Fitting a minibinder to a thiamine pyrophosphate-binding protein

The surface this binder covers is a mostly helical patch on a thiamine pyrophosphate-binding protein from Solirubrobacter. Glycines and alanines make a low stretch along one helix, with tyrosines and charged side chains around it. The binder, a 73-residue minibinder, lays two helices over the patch. Nothing here is measured in a lab: every structure and every outcome is a computer prediction.

The target sequence, possibly one domain of the full protein: MSWQHELADAFVDAGVEVAAWVPDKRLAPIGERLVARGLTLRTLTREEECFGYAAGYRAAGGMPLVLLQCSGLGNSLNAIGSLVIPYGFGFPAVLSMRGTLGERNPSQMPLGRTTAGILDLLGVQPFSLAAGGDAARMARGAVATAEGARVLAPIILESALELT

The starting binder: MTKEERERREAFEKAIKKLDKLIKELEKHGKNGNREKKDEAAALLALAVYGLLKGDFDAMREIIEAVDEFLKR

A model of the two together, with the target as the first chain:
């Protein structure tokens, strides 16, 4: 069982009903598993729309998931800052990362540091999944936190994890 | 202020009020097991985020009409 499948299965078991994304190679195994478990994987054109979709689904009483590559966070600042946070729409997200420690491509380094800075400025507490980490516990915890505290609960996939 | 500028400002303000009303009505009735209604609400907010971020007031009019249709149900 891959860590992607463990993560996806745990989101489904925790009550996630739908996932929204802009297609991304690194996140595709998670999305495919969610679909195999019966979830709708909603493809949007822009990352900011994924947060709008998730907010609407959450406002209507459901539990969504957003999957995005960290570069898409910049495109989502207004949706997160002006809609998700002020209205208290709590839902999990999964961020695939580039430009963290160990990144060999210099063009990706600013995105890694920028992601952490953006989340900090928004007051959003991320949770990191490292290689060897407990993916199922992370998914359950993110959903519980998002629901109970009415906050965006992003799980950051560390680059070393994606090599496994 | 020109007639066009006034009309754009009024359309923007109306769209914002409609979005806020949609969110409030969804939260008021939000404990709903109907997946289709949840997806419709999600699609409306996705469209609204896109229109609002682009400042496209014609898109905002379409959003206003779509919200009005949704709330009539």
């Amino acid at each position: 069982m891959s860590w992607q499948h463990e993560l996806a299965d745990a989101f489904v078991d925790a009550g996630v009903e739908v996932a929204a994304w802009v297609p991304d190679k690194r996140l595709a195994p998670i999305g495919e598993r969610l679909v195999a478990r019966g979830l709708t994987l909603r493809t949007l054109t822009r990352e900011e729309e994924c947060f709008g979709y998730a907010a609407g689904y959450r406002a209507a009483g459901g539990m969504p998931l957003v999957l995005l590559q960290c570069s898409g966070l910049g495109n989502s600042l207004n949706a997160i800052g002006s809609l998700v946070i002020p209205y208290g729409f709590g839902f999990p997200a999964v961020l695939s990362m580039r430009g963290t420690l160990g990144e060999r491509n210099p063009s990706q380094m600013p995105l890694g540091r920028t992601t952490a800075g953006i989340l900090d400025l928004l007051g959003v507490q991320p949770f990191s999944l490292a290689a060897g980490g407990d993916a199922a516990r992370m998914a359950r915890g993110a959903v519980a936190t998002a629901e109970g505290a009415r906050v965006l609960a992003p799980i950051i996939l560390e680059s070393a994890l994606e090599l496994t | 202020m020109t007639k066009e500028e006034r009309e754009r400002r009024e359309a923007f303000e109306k769209a914002i009020k409609k979005l806020d009303k949609l969110i409030k009505e969804l939260e008021k009735h939000g404990k709903n097991g109907n997946r289709e209604k949840k997806d419709e609400a999600a699609a409306l907010l996705a469209l609204a985020v896109y229109g609002l971020l682009k400042g496209d007031f014609d898109a905002m009019r379409e959003i206003i009409e779509a919200v009005d249709e949704f709330l009539k149900r």

The binder's first helix rests D20, I23 and L26 against target Y87, F89, A59 and A60. Its second helix runs across the patch from target E17 to N78. A script picks the edits, which are always in the binder. Each mutant is built on and compared with the best design so far, the incumbent, and its edits are kept only if it takes over that role.

The first mutant is G30L+A42G. Binder G30, in the loop between the helices, grazes target A60 and G61, while binder A42 packs against target Y53 and Y57. In the prediction, this looks like a far worse binder than the incumbent. No reliable bound structure emerges. Leucine may crowd the loop, or glycine may loosen the helix, and the pair cannot tell us which.

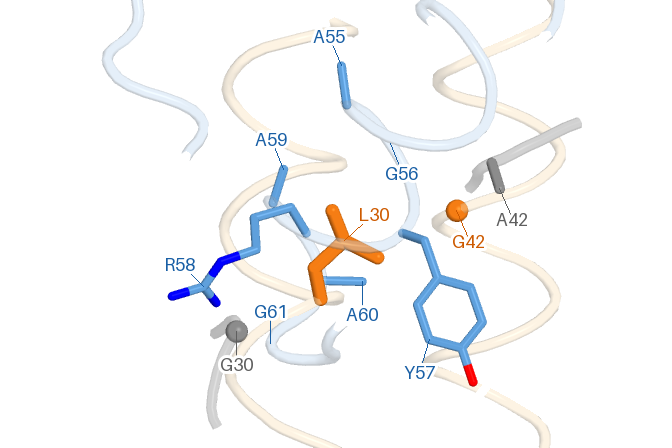
G30L+A42G laid onto the incumbent's pose near target Y57, A60 and G61, with old side chains in gray, new ones in orange and target residues in blue. Dashes in these pictures mark polar contacts in a single prediction; a bond that most other predictions lack is treated as absent in the text.

Next is K31R+L45I. Binder K31 is a loop residue with no lasting target contact, and L45 lies over target G52, A55, G56 and L83. The variant probably binds far less strongly, by the model's estimate. Its placement is uncertain. Isoleucine branches close to the backbone and may fit this shallow surface poorly, though K31R could also contribute.

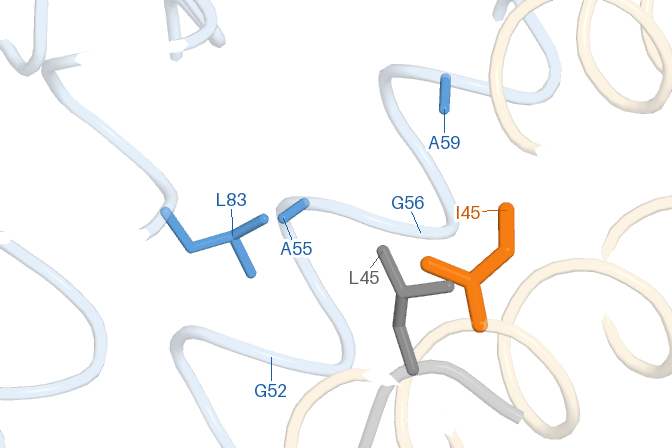
L45I beside target G52, A55, G56 and L83.

In E25Q+K31R, neither original residue touches the target consistently. Introducing the pair is predicted to lower binding sharply. The model cannot settle on a binding position, and the contacts offer no explanation.

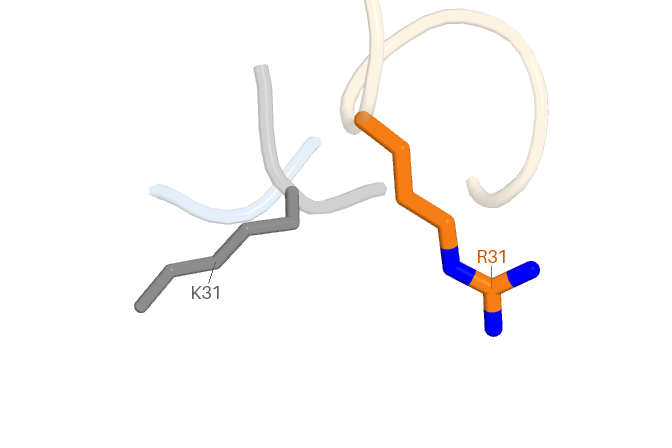
K31R, with no target residue close enough to draw.

K31R+A42G combines the loop lysine edit with removal of the methyl group that rests on target Y53 and Y57. The modelled variant looks like a better binder and becomes the incumbent, so both edits carry forward. Binder R31 brushes target A60, G42 lightly meets target G52, Y53, G56 and Y57, and binder A41 now packs on target G56. Glycine may let the two helices sit closer together. Neither edit is tested alone, however, and each has already appeared in a much poorer mutant, so the credit belongs to the pair.

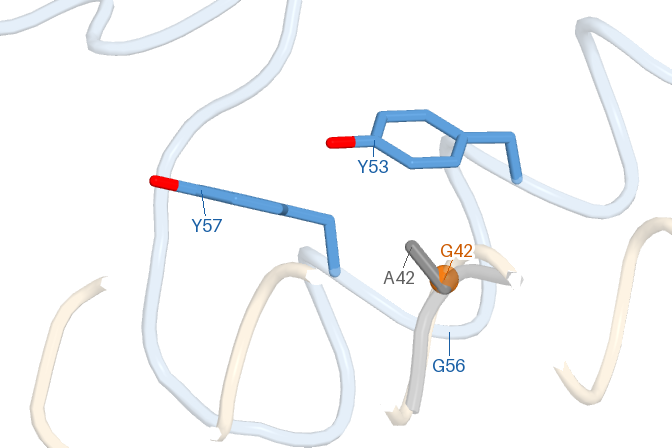
A42G beside target Y53, G56 and Y57.

I23V+D39I changes both helices. Binder I23 packs against target Y87 and F89, and D39 forms a salt bridge with target R42 and a hydrogen bond with target Y53. The variant is predicted to bind much less strongly. V23 still reaches both rings, but I39 only skims target R42, Y53 and Y57. Binder R35 gains a hydrogen bond to target T40, while binder L45 loses target L83. Giving up the aspartate's polar bonds is a plausible cost, although it is not isolated here.

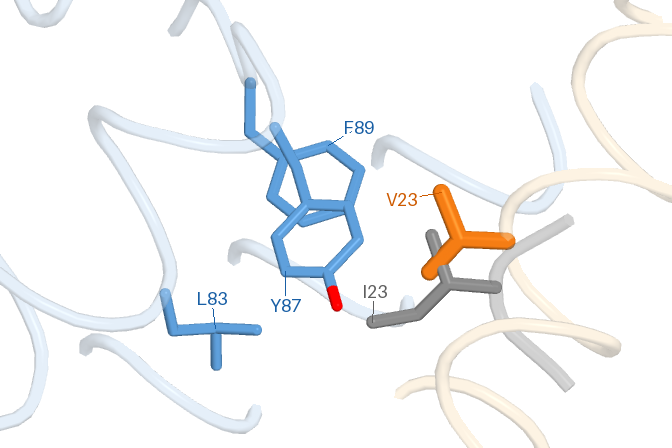
I23V beside target L83, Y87 and F89.

A43L enlarges a binder alanine that has only faint contact with target R42 and Y53. Introducing it is expected to leave binding about the same, and the incumbent stays. The leucine packs on target Y53, and binder E27 picks up target A59. There seems to be room here, with little reward for filling it.

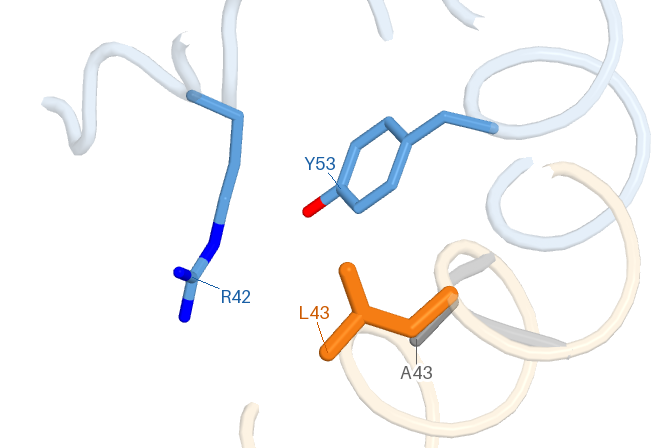
A43L beside target R42 and Y53.

R35K+V49M alters two positions on the second helix. Binder R35 lies against target E17 and hydrogen bonds to its backbone and to target Y57, while V49 packs on target E48 and A79. As computed, this looks like a much worse binder. K35 keeps only glancing contacts, M49 trades target E48 for L83 while keeping A79, and binder L26 comes off target A60. Lysine offers fewer hydrogen bonding options than arginine, and methionine may be too long. Either could matter.

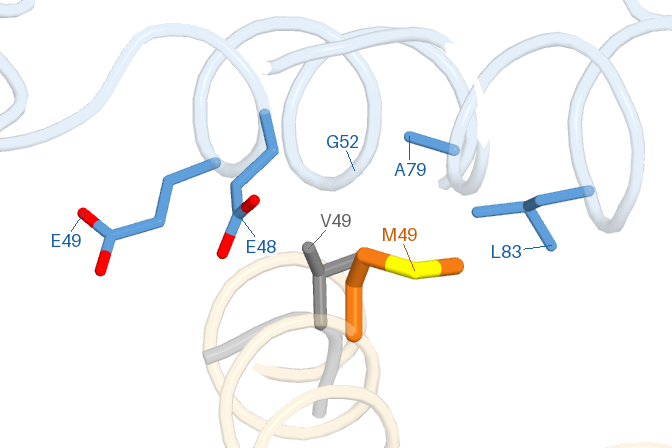
V49M beside target E48, A79 and L83.

A46G removes the methyl group that the binder sets against target E49 and Y53. The prediction is that it probably binds less strongly. The glycine hardly meets those residues, and binder L45 and V49 lose target L83 and A79, respectively. This spot likely needs a side chain to fill it, and glycine may also make the helix less stable.

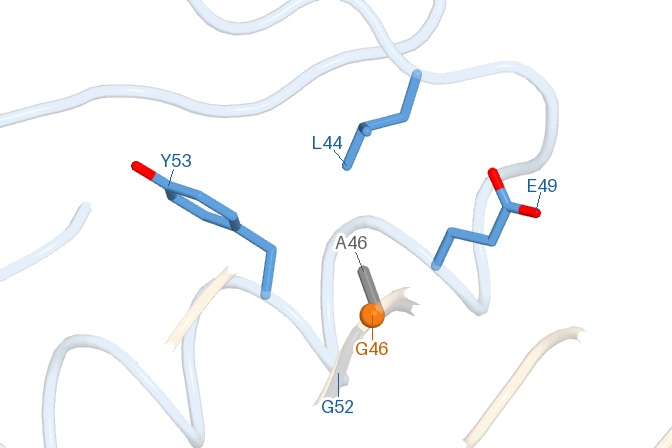
A46G beside target E49, G52 and Y53.

V49L adds one carbon to the binder valine that sits on target E48 and A79. Introducing it is predicted to lower binding. The leucine keeps A79 but gives up E48, as methionine did. Binder L45 loses target G52, although binder E27 gains packing and a backbone hydrogen bond with target A59. A longer side chain at 49 may nudge the second helix out of its seat.

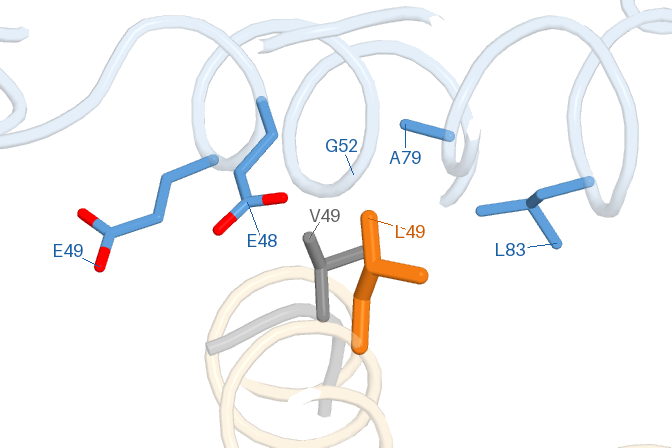
V49L beside target E48, A79 and L83.

E27D shortens the binder glutamate that forms a salt bridge with target R150. In the model, the variant looks like a far worse binder than the incumbent. It has no dependable docked position. Since the charge is unchanged, reach is a likely issue, along with aspartate's weaker preference for helices.

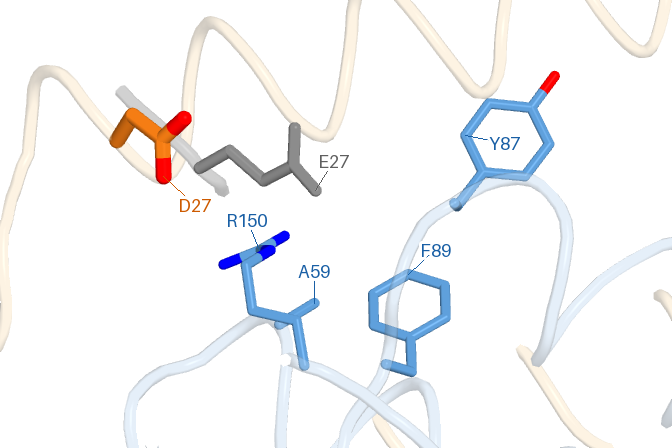
E27D with target A59, F89 and R150.

R35N+D39W replaces the binder arginine bonded to target E17 and Y57 and the aspartate bonded to target R42 and Y53. The variant is expected to bind far less strongly. No trustworthy complex is predicted. Asparagine has less reach than arginine, and tryptophan is bulky and cannot form the salt bridge, so both edits are suspects.

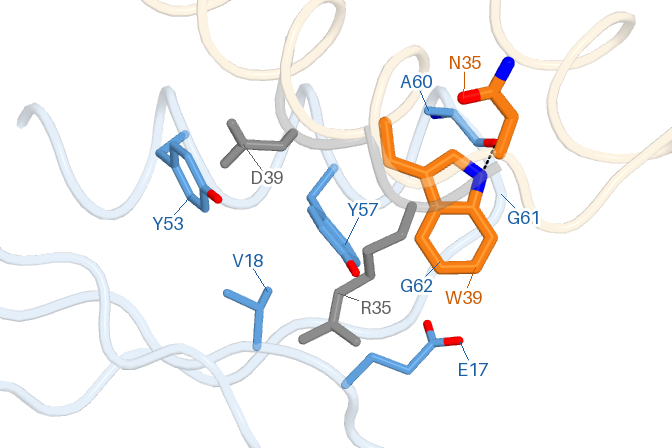
R35N+D39W near target E17, Y53 and Y57.

G30L now comes alone, at the binder loop glycine that skims target A60 and G61. Introducing it is predicted to lower binding greatly. The binding position again becomes uncertain. The loop may need glycine's backbone freedom, or there may be no space for a side chain. This edit could therefore have been enough to spoil G30L+A42G.

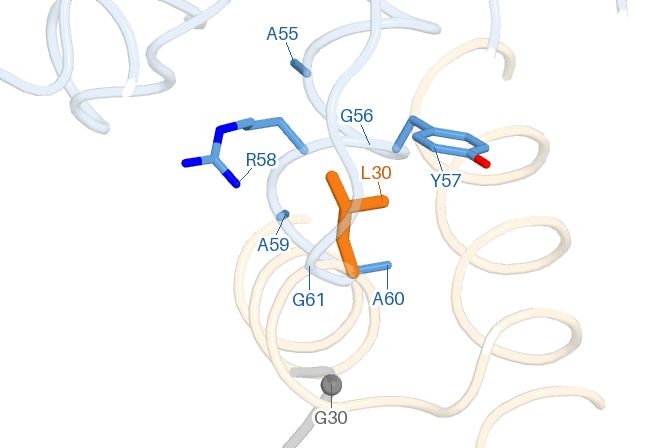
G30L laid onto the incumbent's pose near target A59, A60 and G61.

I23E+K38R edits the binder isoleucine on target Y87 and F89, together with the lysine that pairs with target E17 and lies along target Y57, A60 and G62. The computed variant looks like a much worse binder. The model gives no convincing arrangement of the two chains. A charge is probably unwelcome against the aromatic rings, and arginine's broader tip may not fit where lysine does, but the effects cannot be separated.

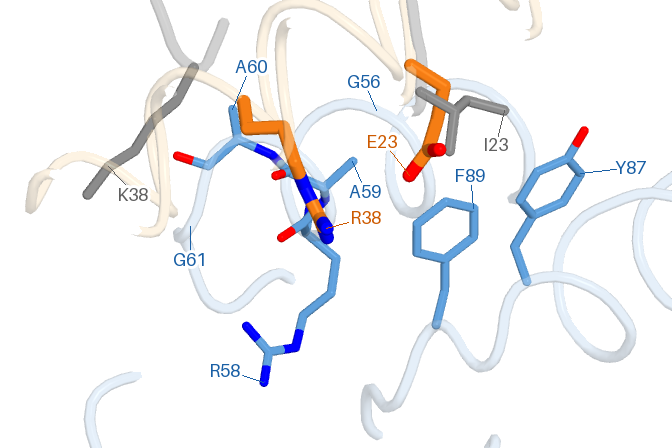
I23E+K38R laid onto the incumbent's pose near target A60, Y87 and F89.

E27V+G30T changes the binder's partner for target R150 and the glycine beside target A60 and G61. According to the prediction, it probably binds far less strongly. How it would dock is unresolved. Valine cannot make the salt bridge, and threonine adds bulk and stiffness to the loop. Both explanations agree with the single edits at these positions.

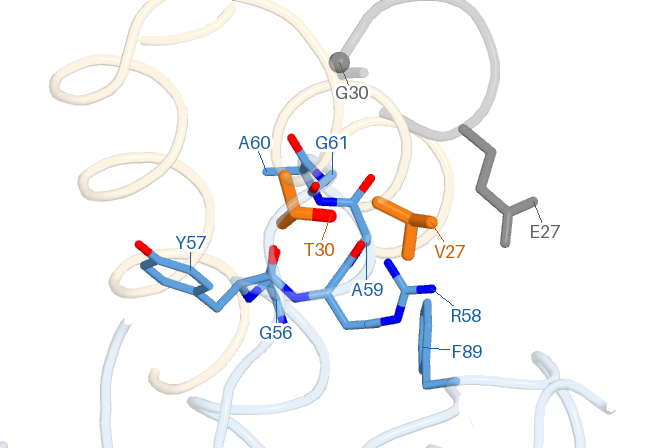
E27V+G30T laid onto the incumbent's pose near target A59, A60 and G61.

In G33W+K38L, binder G33 starts with no regular target contact, while K38 has its salt bridge to target E17 and packs on target Y57, A60 and G62. Introducing the pair is expected to lower binding substantially. W33 reaches target A60, and L38 keeps Y57 and A60 but loses the charge pair. Binder R35 forms a salt bridge with E17 instead and binder E27 gains target A59, while binder A41 and V49 lose target G56 and A79. The new contacts may not make up for a less well seated second helix.

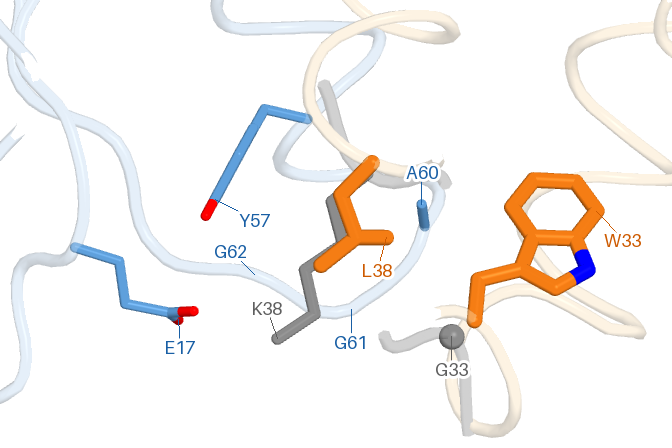
G33W+K38L near target E17, Y57 and A60.

R35Q+L45F replaces the binder arginine at target E17 and Y57 and the leucine over target G52, G56 and L83. As modelled, it looks like a far worse binder. Q35 retains only the bond to the E17 backbone, and F45 sits on target A55 and G56, away from G52 and L83. Binder L19 gains target Y87, binder L26 loses target A60, and binder K54 moves away from the like-charged target R46. The rigid ring may be shifting the binder, though the lost arginine could share the blame.

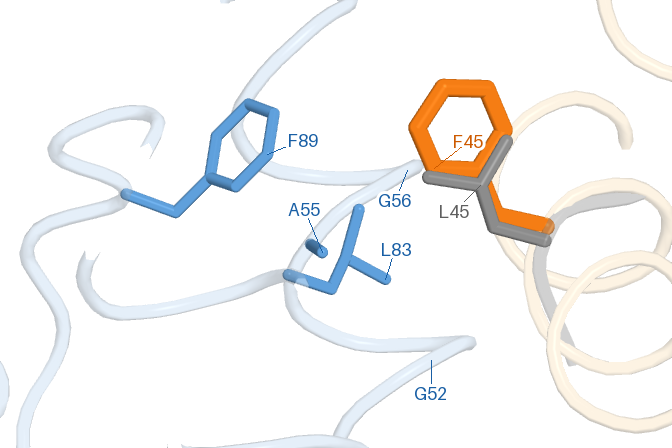
L45F beside target G52, A55, G56 and L83.

I23S+G42I shrinks the binder residue on target Y87 and F89 and enlarges the glycine facing target G52, Y53, G56 and Y57. The variant is predicted to bind much less strongly. No credible bound structure appears. Serine offers the rings little nonpolar surface, and isoleucine may prop the helices apart. Either might be sufficient.

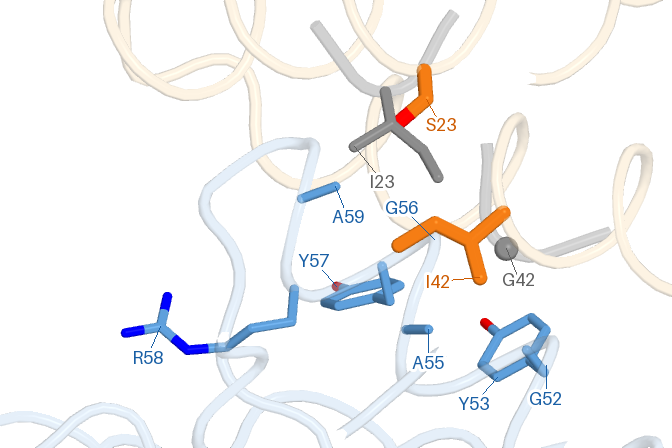
I23S+G42I laid onto the incumbent's pose near target Y53, G56 and Y57.

A46V adds two methyl groups to the binder alanine against target E49 and Y53. Introducing it is predicted to raise binding, and this mutant becomes the incumbent. The valine keeps both partners. Binder Y50 gains a hydrogen bond to target E49, binder L53 a backbone hydrogen bond to target N78, and binder K54 packing against target E48, although binder V49 lets go of target A79. With glycine below alanine and valine above it, filling this space seems to help seat the far end of the helix.

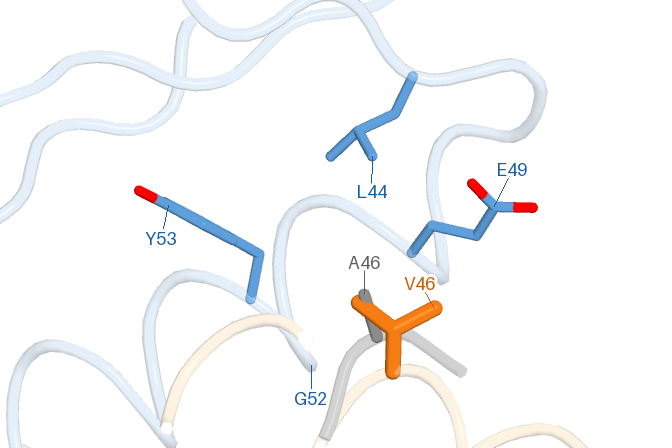
A46V beside target E49, G52 and Y53.

A43L returns on the new incumbent, where the binder alanine just brushes target Y53. In the prediction, it looks like neither a better nor a worse binder, so it is not kept. The leucine again packs on Y53, which suggests that this contact adds little.

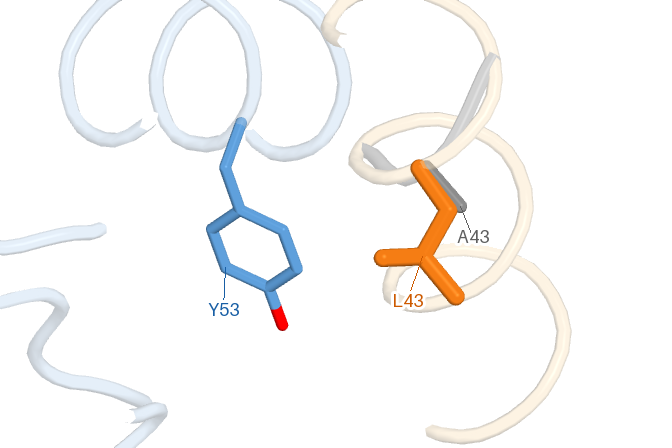
A43L beside target Y53.

The best design overall is the starting binder with K31R+A42G+A46V. It is predicted to bind far better than the start, and the model is confident in its interface.

The final sequence: MTKEERERREAFEKAIKKLDKLIKELEKHGRNGNREKKDEAGALLVLAVYGLLKGDFDAMREIIEAVDEFLKR

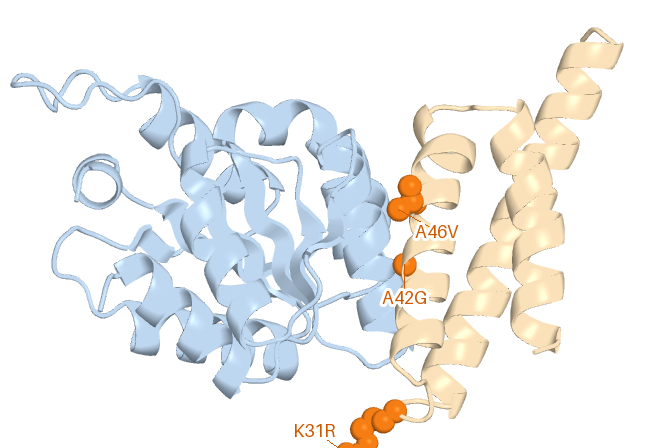
The whole final complex, with the target in pale blue, the binder in pale orange and the side chains that differ from the start as orange spheres.

For this target, the predictions favor a second helix whose side chains are closely sized to the surface. That means glycine at binder position 42, supported only in combination with R31, and valine at 46 against target E49 and Y53. Valine also suits position 49 beside target E48, while position 43 takes alanine or leucine equally. Binder L45, over target G52, G56 and L83, and I23, on target Y87 and F89, supply nonpolar packing that is worth keeping, though both were changed only in paired edits.

Around this core, the favored design has salt bridges from binder E27 to target R150, K38 to target E17, D39 to target R42 and K54 to target E48. Of these, only E27 was edited alone, and it appears to need glutamate's length. Binder D20, L26, A41, Y50 and L53 also carry contacts but were never varied. The predictions argue against a side chain at binder 30, glycine at 46 and longer residues at 49, and, less directly, against bulk at 42, replacing R35, or trading charge pairs for hydrophobic contacts.